Reading an antibody interface on an ArsR family regulator

The surface this antibody covers is a largely helical patch, rich in acidic side chains mixed with hydrophobic ones, together with a neighbouring loop. It belongs to an ArsR family transcriptional regulator from a Candidatus Woesearchaeota archaeon, and the sequence may be just one domain. All structures and binding outcomes here are predicted, not measured.

Target: MINMNFHDEKTLFRTLFGDTPKIRVLEYLLEGRELDHSIGDIAEGAGINRVTLFRMWNEMGKAQIITHTRDIGNAKLYKLNVNNSYVKILVDLFDRIINVDFQEEKLKKKVLVQ

Starting antibody Fv: VH: QVQLQESGPGLVKPSETLSLTCTVSGGSVSSKDHLWGWIRQPPGKGLEWIGSIFYNGSTNYNPSLKSRVTISVDTSKNQFSLKMNSMTAADTAVYYCARLRKWYPSSRSRRAYYYIDYWGQGTLVTVSS VL: QSALTQPPSVSGAPGQRVAISCTGSSANVGRLPFVHWYQQLPRTAPKLLIYGNDERPSGVPDRFSGSQSGTSASLVITGLQPEDEADYFCQSEDRYNGDVVFGTGTKVTVL

Heavy and light chain residues carry the prefixes H: and L:, while target residues have none. Numbering is sequential along each chain.

Initially, CDR-H3 lies against E31, F94, I98 and the stretch from D101 to E105, and CDR-H2 meets L35 and D36. The light chain reaches V82, K88, V91, D92, N99, F102 and K106. Each mutant is compared with the parent sequence, the best design up to that point.

1. Q: What happens when H:S58Q in CDR-H2 is paired with H:S107E in CDR-H3? A: Predicted binding is reduced, and the parent sequence stays. H:Q58 keeps the serine's contacts with L35 and the D36 backbone but loses the hydrogen bond to the D36 side chain. H:S107 hydrogen-bonded to E105, whereas glutamate puts a negative charge beside it. Repulsion is a plausible cause, though the mutations are not separated.

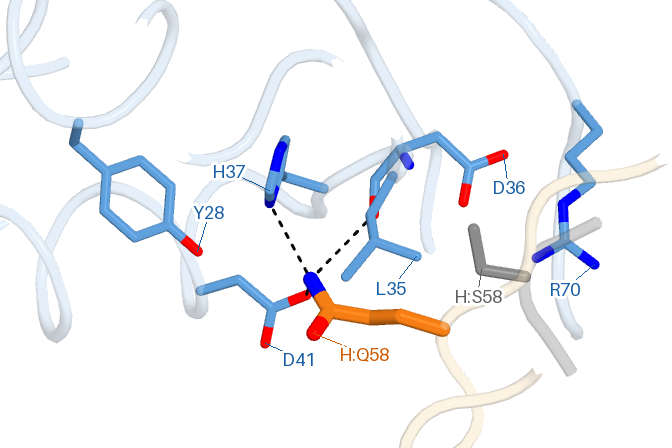
H:S58Q near target L35, D36 and H37, with the old side chain gray, the new one orange and target residues blue. Each close-up shows one of several predicted models, with close polar atoms joined by dashes; only those that persist from model to model count as bonds in the text.

2. Q: How does CDR-H3 respond to H:S106K with H:R111W? A: The mutant comes out far behind in the prediction and is dropped. H:K106 turns a hydrogen bond with D101 into a salt bridge. Tryptophan still lies against E31, F94 and I98, but cannot reproduce the arginine's salt bridge to E34. The antibody also shifts, parting H:S107 from E105, which suggests that hydrophobic bulk is a poor substitute at H:111.

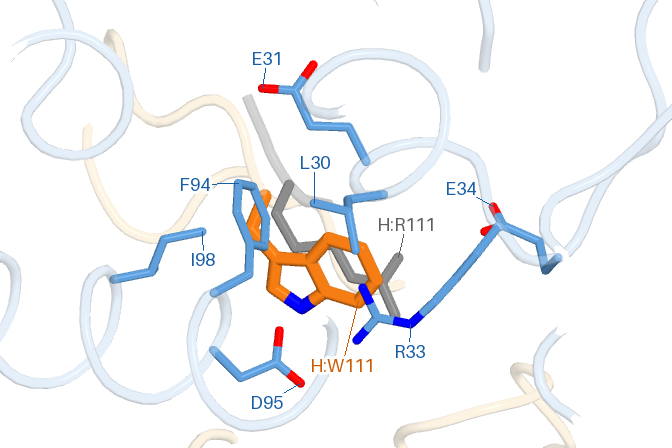
H:R111W among target E31, E34, F94 and I98.

3. Q: What about H:R110K in CDR-H3 with L:D54W in CDR-L2? A: Predicted binding is essentially unchanged, so the parent sequence remains. Lysine gives up the arginine's packing on F6 and E31 and its salt bridge to E9, but retains the backbone hydrogen bond to E31. L:W54 exchanges a salt bridge with K106 for packing against F102 and K106. Either the lost contacts matter little or the new ones compensate.

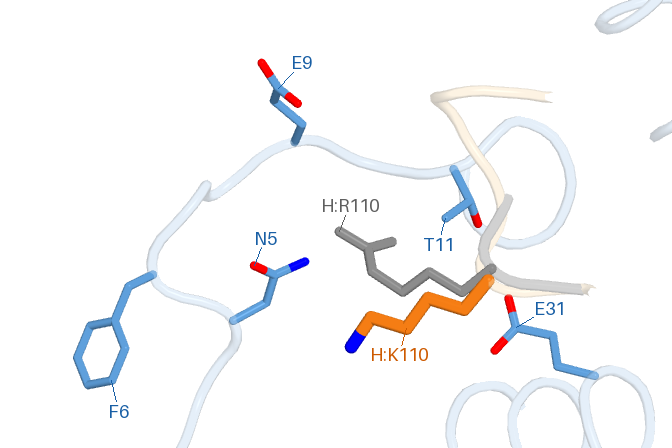
H:R110K near target F6, E9 and E31.

4. Q: Where do H:S106I and H:R111P take the design? A: Predicted binding is greatly reduced, and neither is kept. Isoleucine rests against I98, D101 and F102 but cannot hydrogen-bond to D101 as serine did. Proline touches E31 and I98 while losing F94 and the E34 salt bridge. The binding position shifts again, perhaps because a short, rigid residue cannot replace arginine's reach and charge.

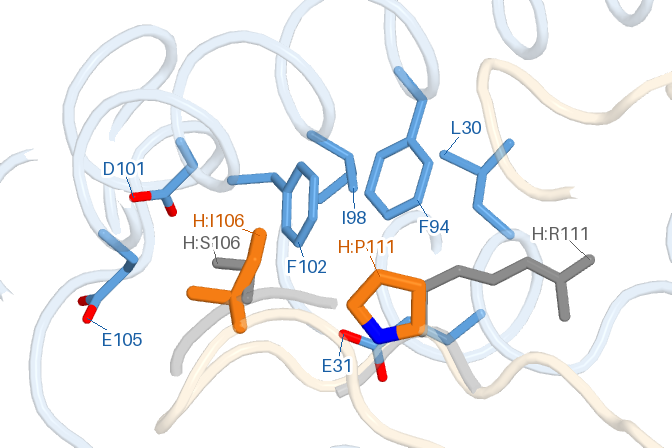
H:R111P and H:S106I near target E31, F94, I98 and D101.

5. Q: What if H:S58Q is combined with H:K102R in CDR-H3? A: This mutant comes out ahead in the prediction and becomes the parent sequence. Glutamine, longer than serine, now hydrogen-bonds to H37 and D41, and neighbouring H:T59 bonds to D36 and R70. H:R102 just grazes L35, where lysine had no stable contact. The richer CDR-H2 network may explain the gain, although neither mutation is tested alone. It also makes H:S107E the likelier culprit in mutant 1.

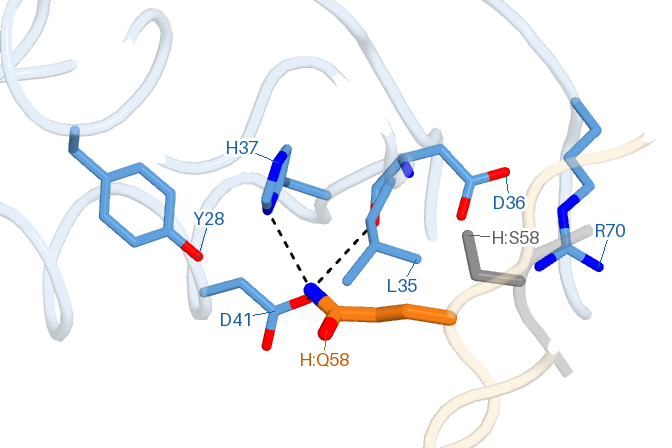
H:S58Q near target D36, H37, D41 and R70.

6. Q: How do L:F34Y in CDR-L1 and L:G98F in CDR-L3 fare? A: Predicted binding is improved, and both join the parent sequence. Tyrosine preserves the ring contact with F102 and adds packing and a hydrogen bond to N99. L:F98 lies against E34, which glycine hardly reached. Both plausibly fill out the interface, and the gain comes even though H:Q58 lets go of H37 and D41.

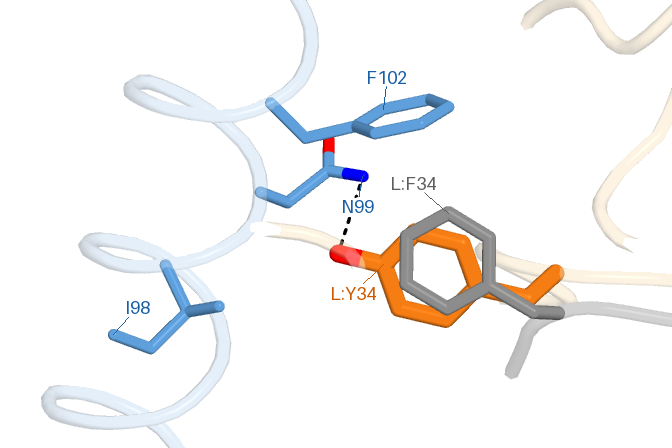
L:F34Y beside target I98, N99 and F102.

7. Q: What follows from H:R108H with H:R111P? A: The pair is predicted to be very harmful and is discarded. Histidine loses the arginine's salt bridge to D101 and only brushes H7 and E105. Proline stays against E31 and F94 but forfeits the salt bridge that H:R111 makes, in this parent sequence, with D95. Removing two positive charges from an acidic surface probably weakens the loop's hold.

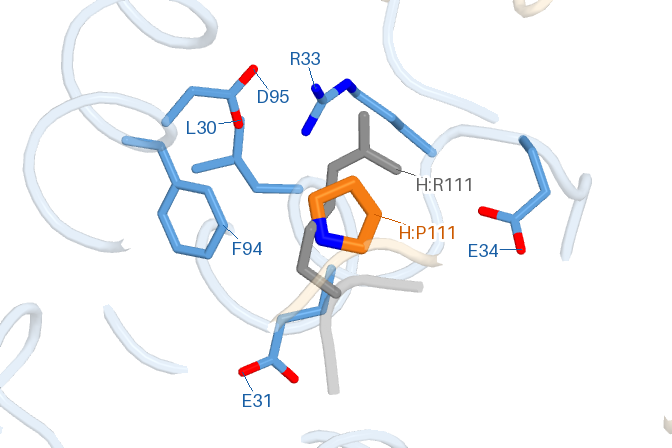
H:R111P near target E31, F94 and D95.

8. Q: What is the effect of H:S107P with L:D99Q in CDR-L3? A: They are predicted to be harmless but bring no clear gain, so neither is adopted. Proline packs against E105 in place of the serine's hydrogen bond, and H:R108 gains a salt bridge to E105. L:99 has no lasting target contact either way. The serine's bond thus looks replaceable, which fits charge being the problem with H:S107E.

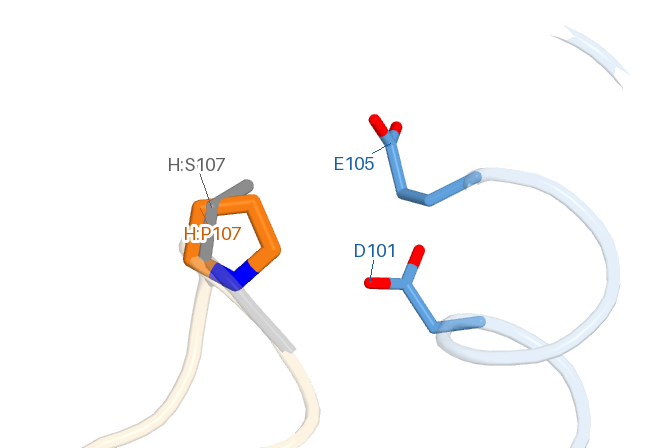
H:S107P beside target D101 and E105.

9. Q: Do H:R110N and L:D54Q make a difference? A: Predicted binding is about unchanged, and the parent sequence stands. Asparagine loses the arginine's contacts with I2, F6 and G45 and its salt bridge to E31, yet keeps packing and a backbone hydrogen bond there. L:Q54 replaces the K106 salt bridge with a hydrogen bond. Together with mutant 3, this suggests that neither original side chain is essential.

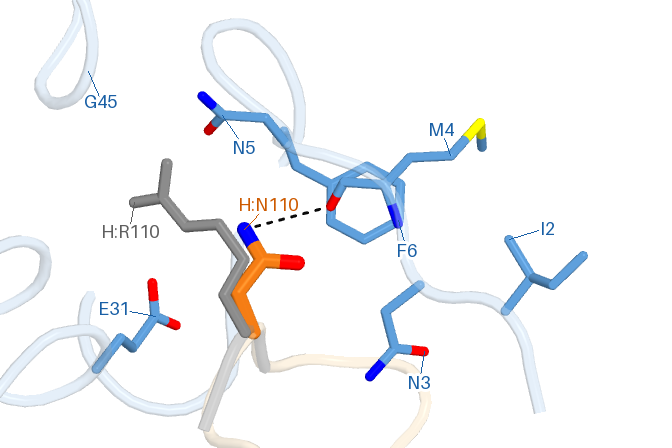
H:R110N near target I2, F6, E31 and G45.

10. Q: What results from H:Y113R in CDR-H3 with the reversion L:Y34F? A: The mutant falls behind in the prediction and is set aside. H:Y113 only skimmed D95, whereas arginine sits near the like-charged R33. L:F34 keeps F102 but loses the tyrosine's packing and hydrogen bond with N99. Repulsion, the missing hydroxyl or both could be responsible.

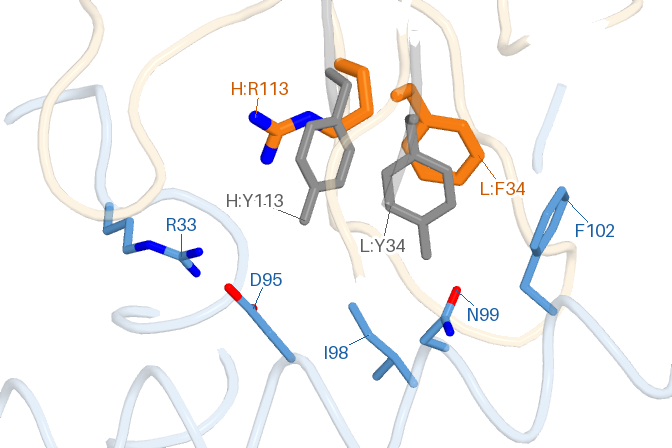
L:Y34F and H:Y113R near target R33, D95, N99 and F102.

11. Q: What if an arginine moves one place along CDR-H3, through H:R108N and H:S109R? A: The move is predicted to be harmful and is not retained. H:N108 loses the D101 salt bridge and scarcely reaches H7. H:S109 hydrogen-bonded to E31 and packed against I98, but its replacement finds no steady partner. The location of a positive charge appears to matter, since the net charge is the same.

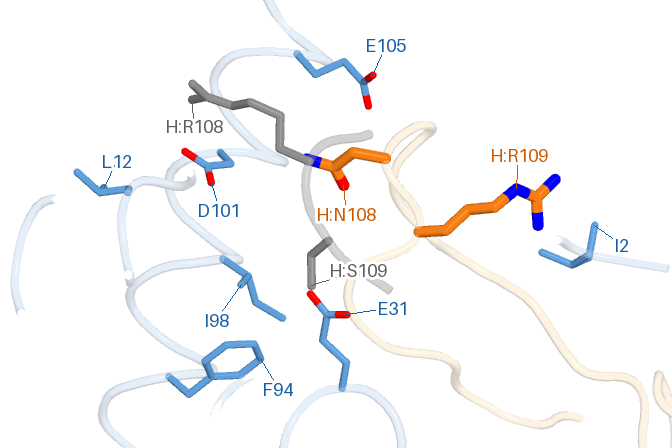
H:R108N and H:S109R near target E31, I98 and D101.

12. Q: How do two tyrosines, H:R108Y and L:D54Y, perform? A: Predicted binding is reduced, leaving the parent sequence in place. H:Y108 trades the D101 salt bridge for packing on E9 and E105. L:Y54 hydrogen-bonds to and rests against K106 instead of pairing with its charge. Because other replacements at L:54 appeared tolerable, losing H:R108 is the likelier cause.

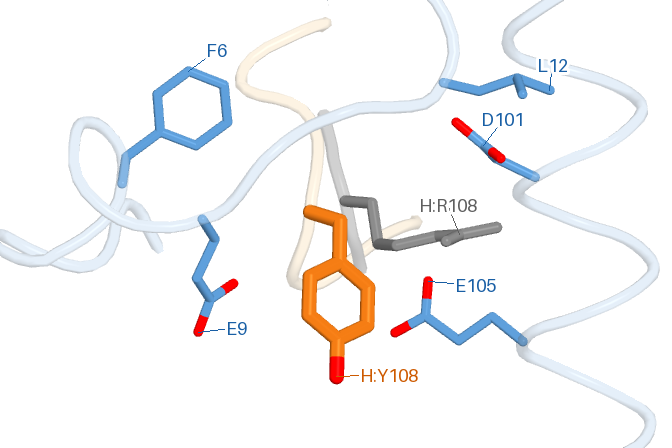
H:R108Y near target E9, D101 and E105.

13. Q: And H:Y113R with L:P33S in CDR-L1? A: This mutant comes out behind in the prediction and is not carried forward. Serine loses the proline's faint contact with N99. H:R113 again approaches R33 instead of D95, and H:R111 switches its salt bridge from D95 to E34. With L:Y34 intact this time, the shared arginine looks more suspect.

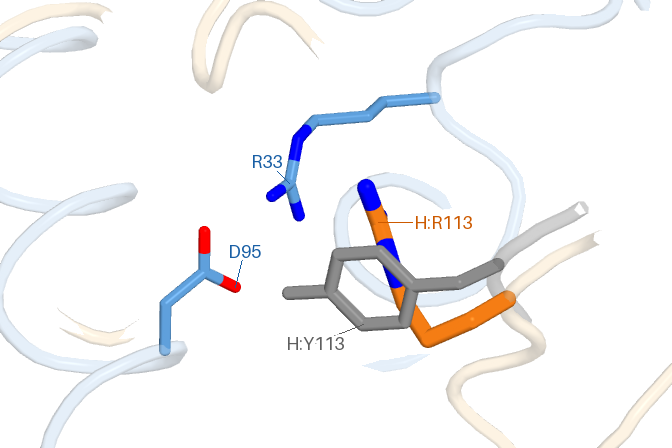
H:Y113R near target R33 and D95.

14. Q: What comes of H:R102H with L:Y96K in CDR-L3? A: The combination is predicted to be harmful, so the parent sequence is kept. Histidine loses only a marginal touch on L35. L:Y96 lay across V82, K88, V91 and D92 and hydrogen-bonded to D92, whereas lysine contacts just K88. Losing the broad aromatic contact probably accounts for most of the decline.

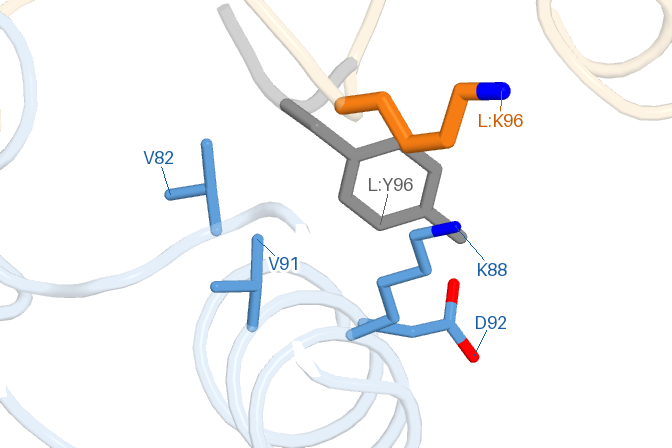
L:Y96K near target V82, K88, V91 and D92.

15. Q: How does H:P105Q in CDR-H3 do alongside H:S109R? A: Predicted binding is reduced, and both are rejected. Glutamine keeps the proline's contact with F102 but not with I98. H:R109 leaves the serine's partners, E31 and I98, for F6, while H:W103 loses F102 and H:S106 loses D101. Compact residues seem to seat this loop better.

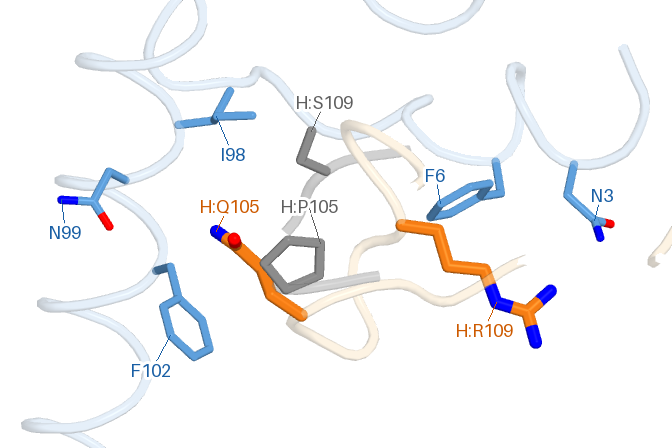
H:S109R and H:P105Q near target F6, I98 and F102, with the old binder laid onto the new pose.

The best design overall is mutant 6, carrying H:S58Q, H:K102R, L:F34Y and L:G98F. It comes out far ahead of the starting antibody in the prediction, and its interface is modelled with confidence.

Final design: VH: QVQLQESGPGLVKPSETLSLTCTVSGGSVSSKDHLWGWIRQPPGKGLEWIGSIFYNGQTNYNPSLKSRVTISVDTSKNQFSLKMNSMTAADTAVYYCARLRRWYPSSRSRRAYYYIDYWGQGTLVTVSS VL: QSALTQPPSVSGAPGQRVAISCTGSSANVGRLPYVHWYQQLPRTAPKLLIYGNDERPSGVPDRFSGSQSGTSASLVITGLQPEDEADYFCQSEDRYNFDVVFGTGTKVTVL

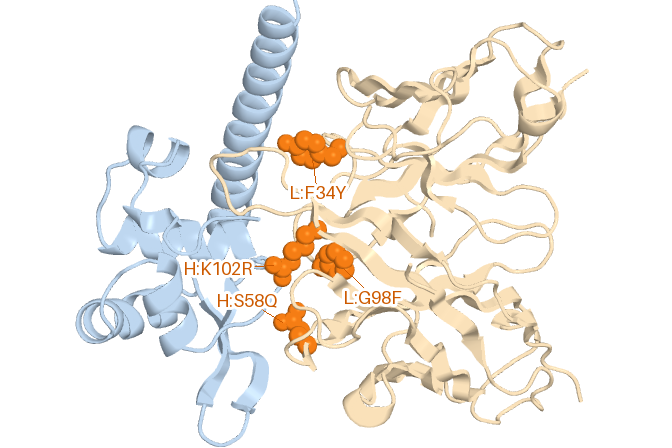
The whole final complex, with the target pale blue, the binder pale orange and side chains that differ from the start as orange spheres.

What does this target want from a binder? Paired mutations leave individual contributions uncertain, but the predictions favor precisely placed arginines against its acidic surface: H:R108 at D101, and H:R111 lying across E31 and F94 to reach D95 or E34. Between them, they favor a small polar residue at H:109, with compact H:P105 nearby against I98 and F102.

Around that loop, the favored design places tyrosines, which can both pack and hydrogen-bond, at L:34 for N99 and F102 and at L:96 for V91 and D92. It also sets L:F98 against E34 and H:Q58 against L35 and D36. H:110 and L:54 look more permissive, and H:107 accepts proline.

The predictions argue against a negative charge at H:107 beside E105, a positive charge at H:113 beside R33, arginine at H:109 and lysine at L:96. Above all, they disfavor replacing H:R111 with tryptophan or proline, a feature of every steep drop.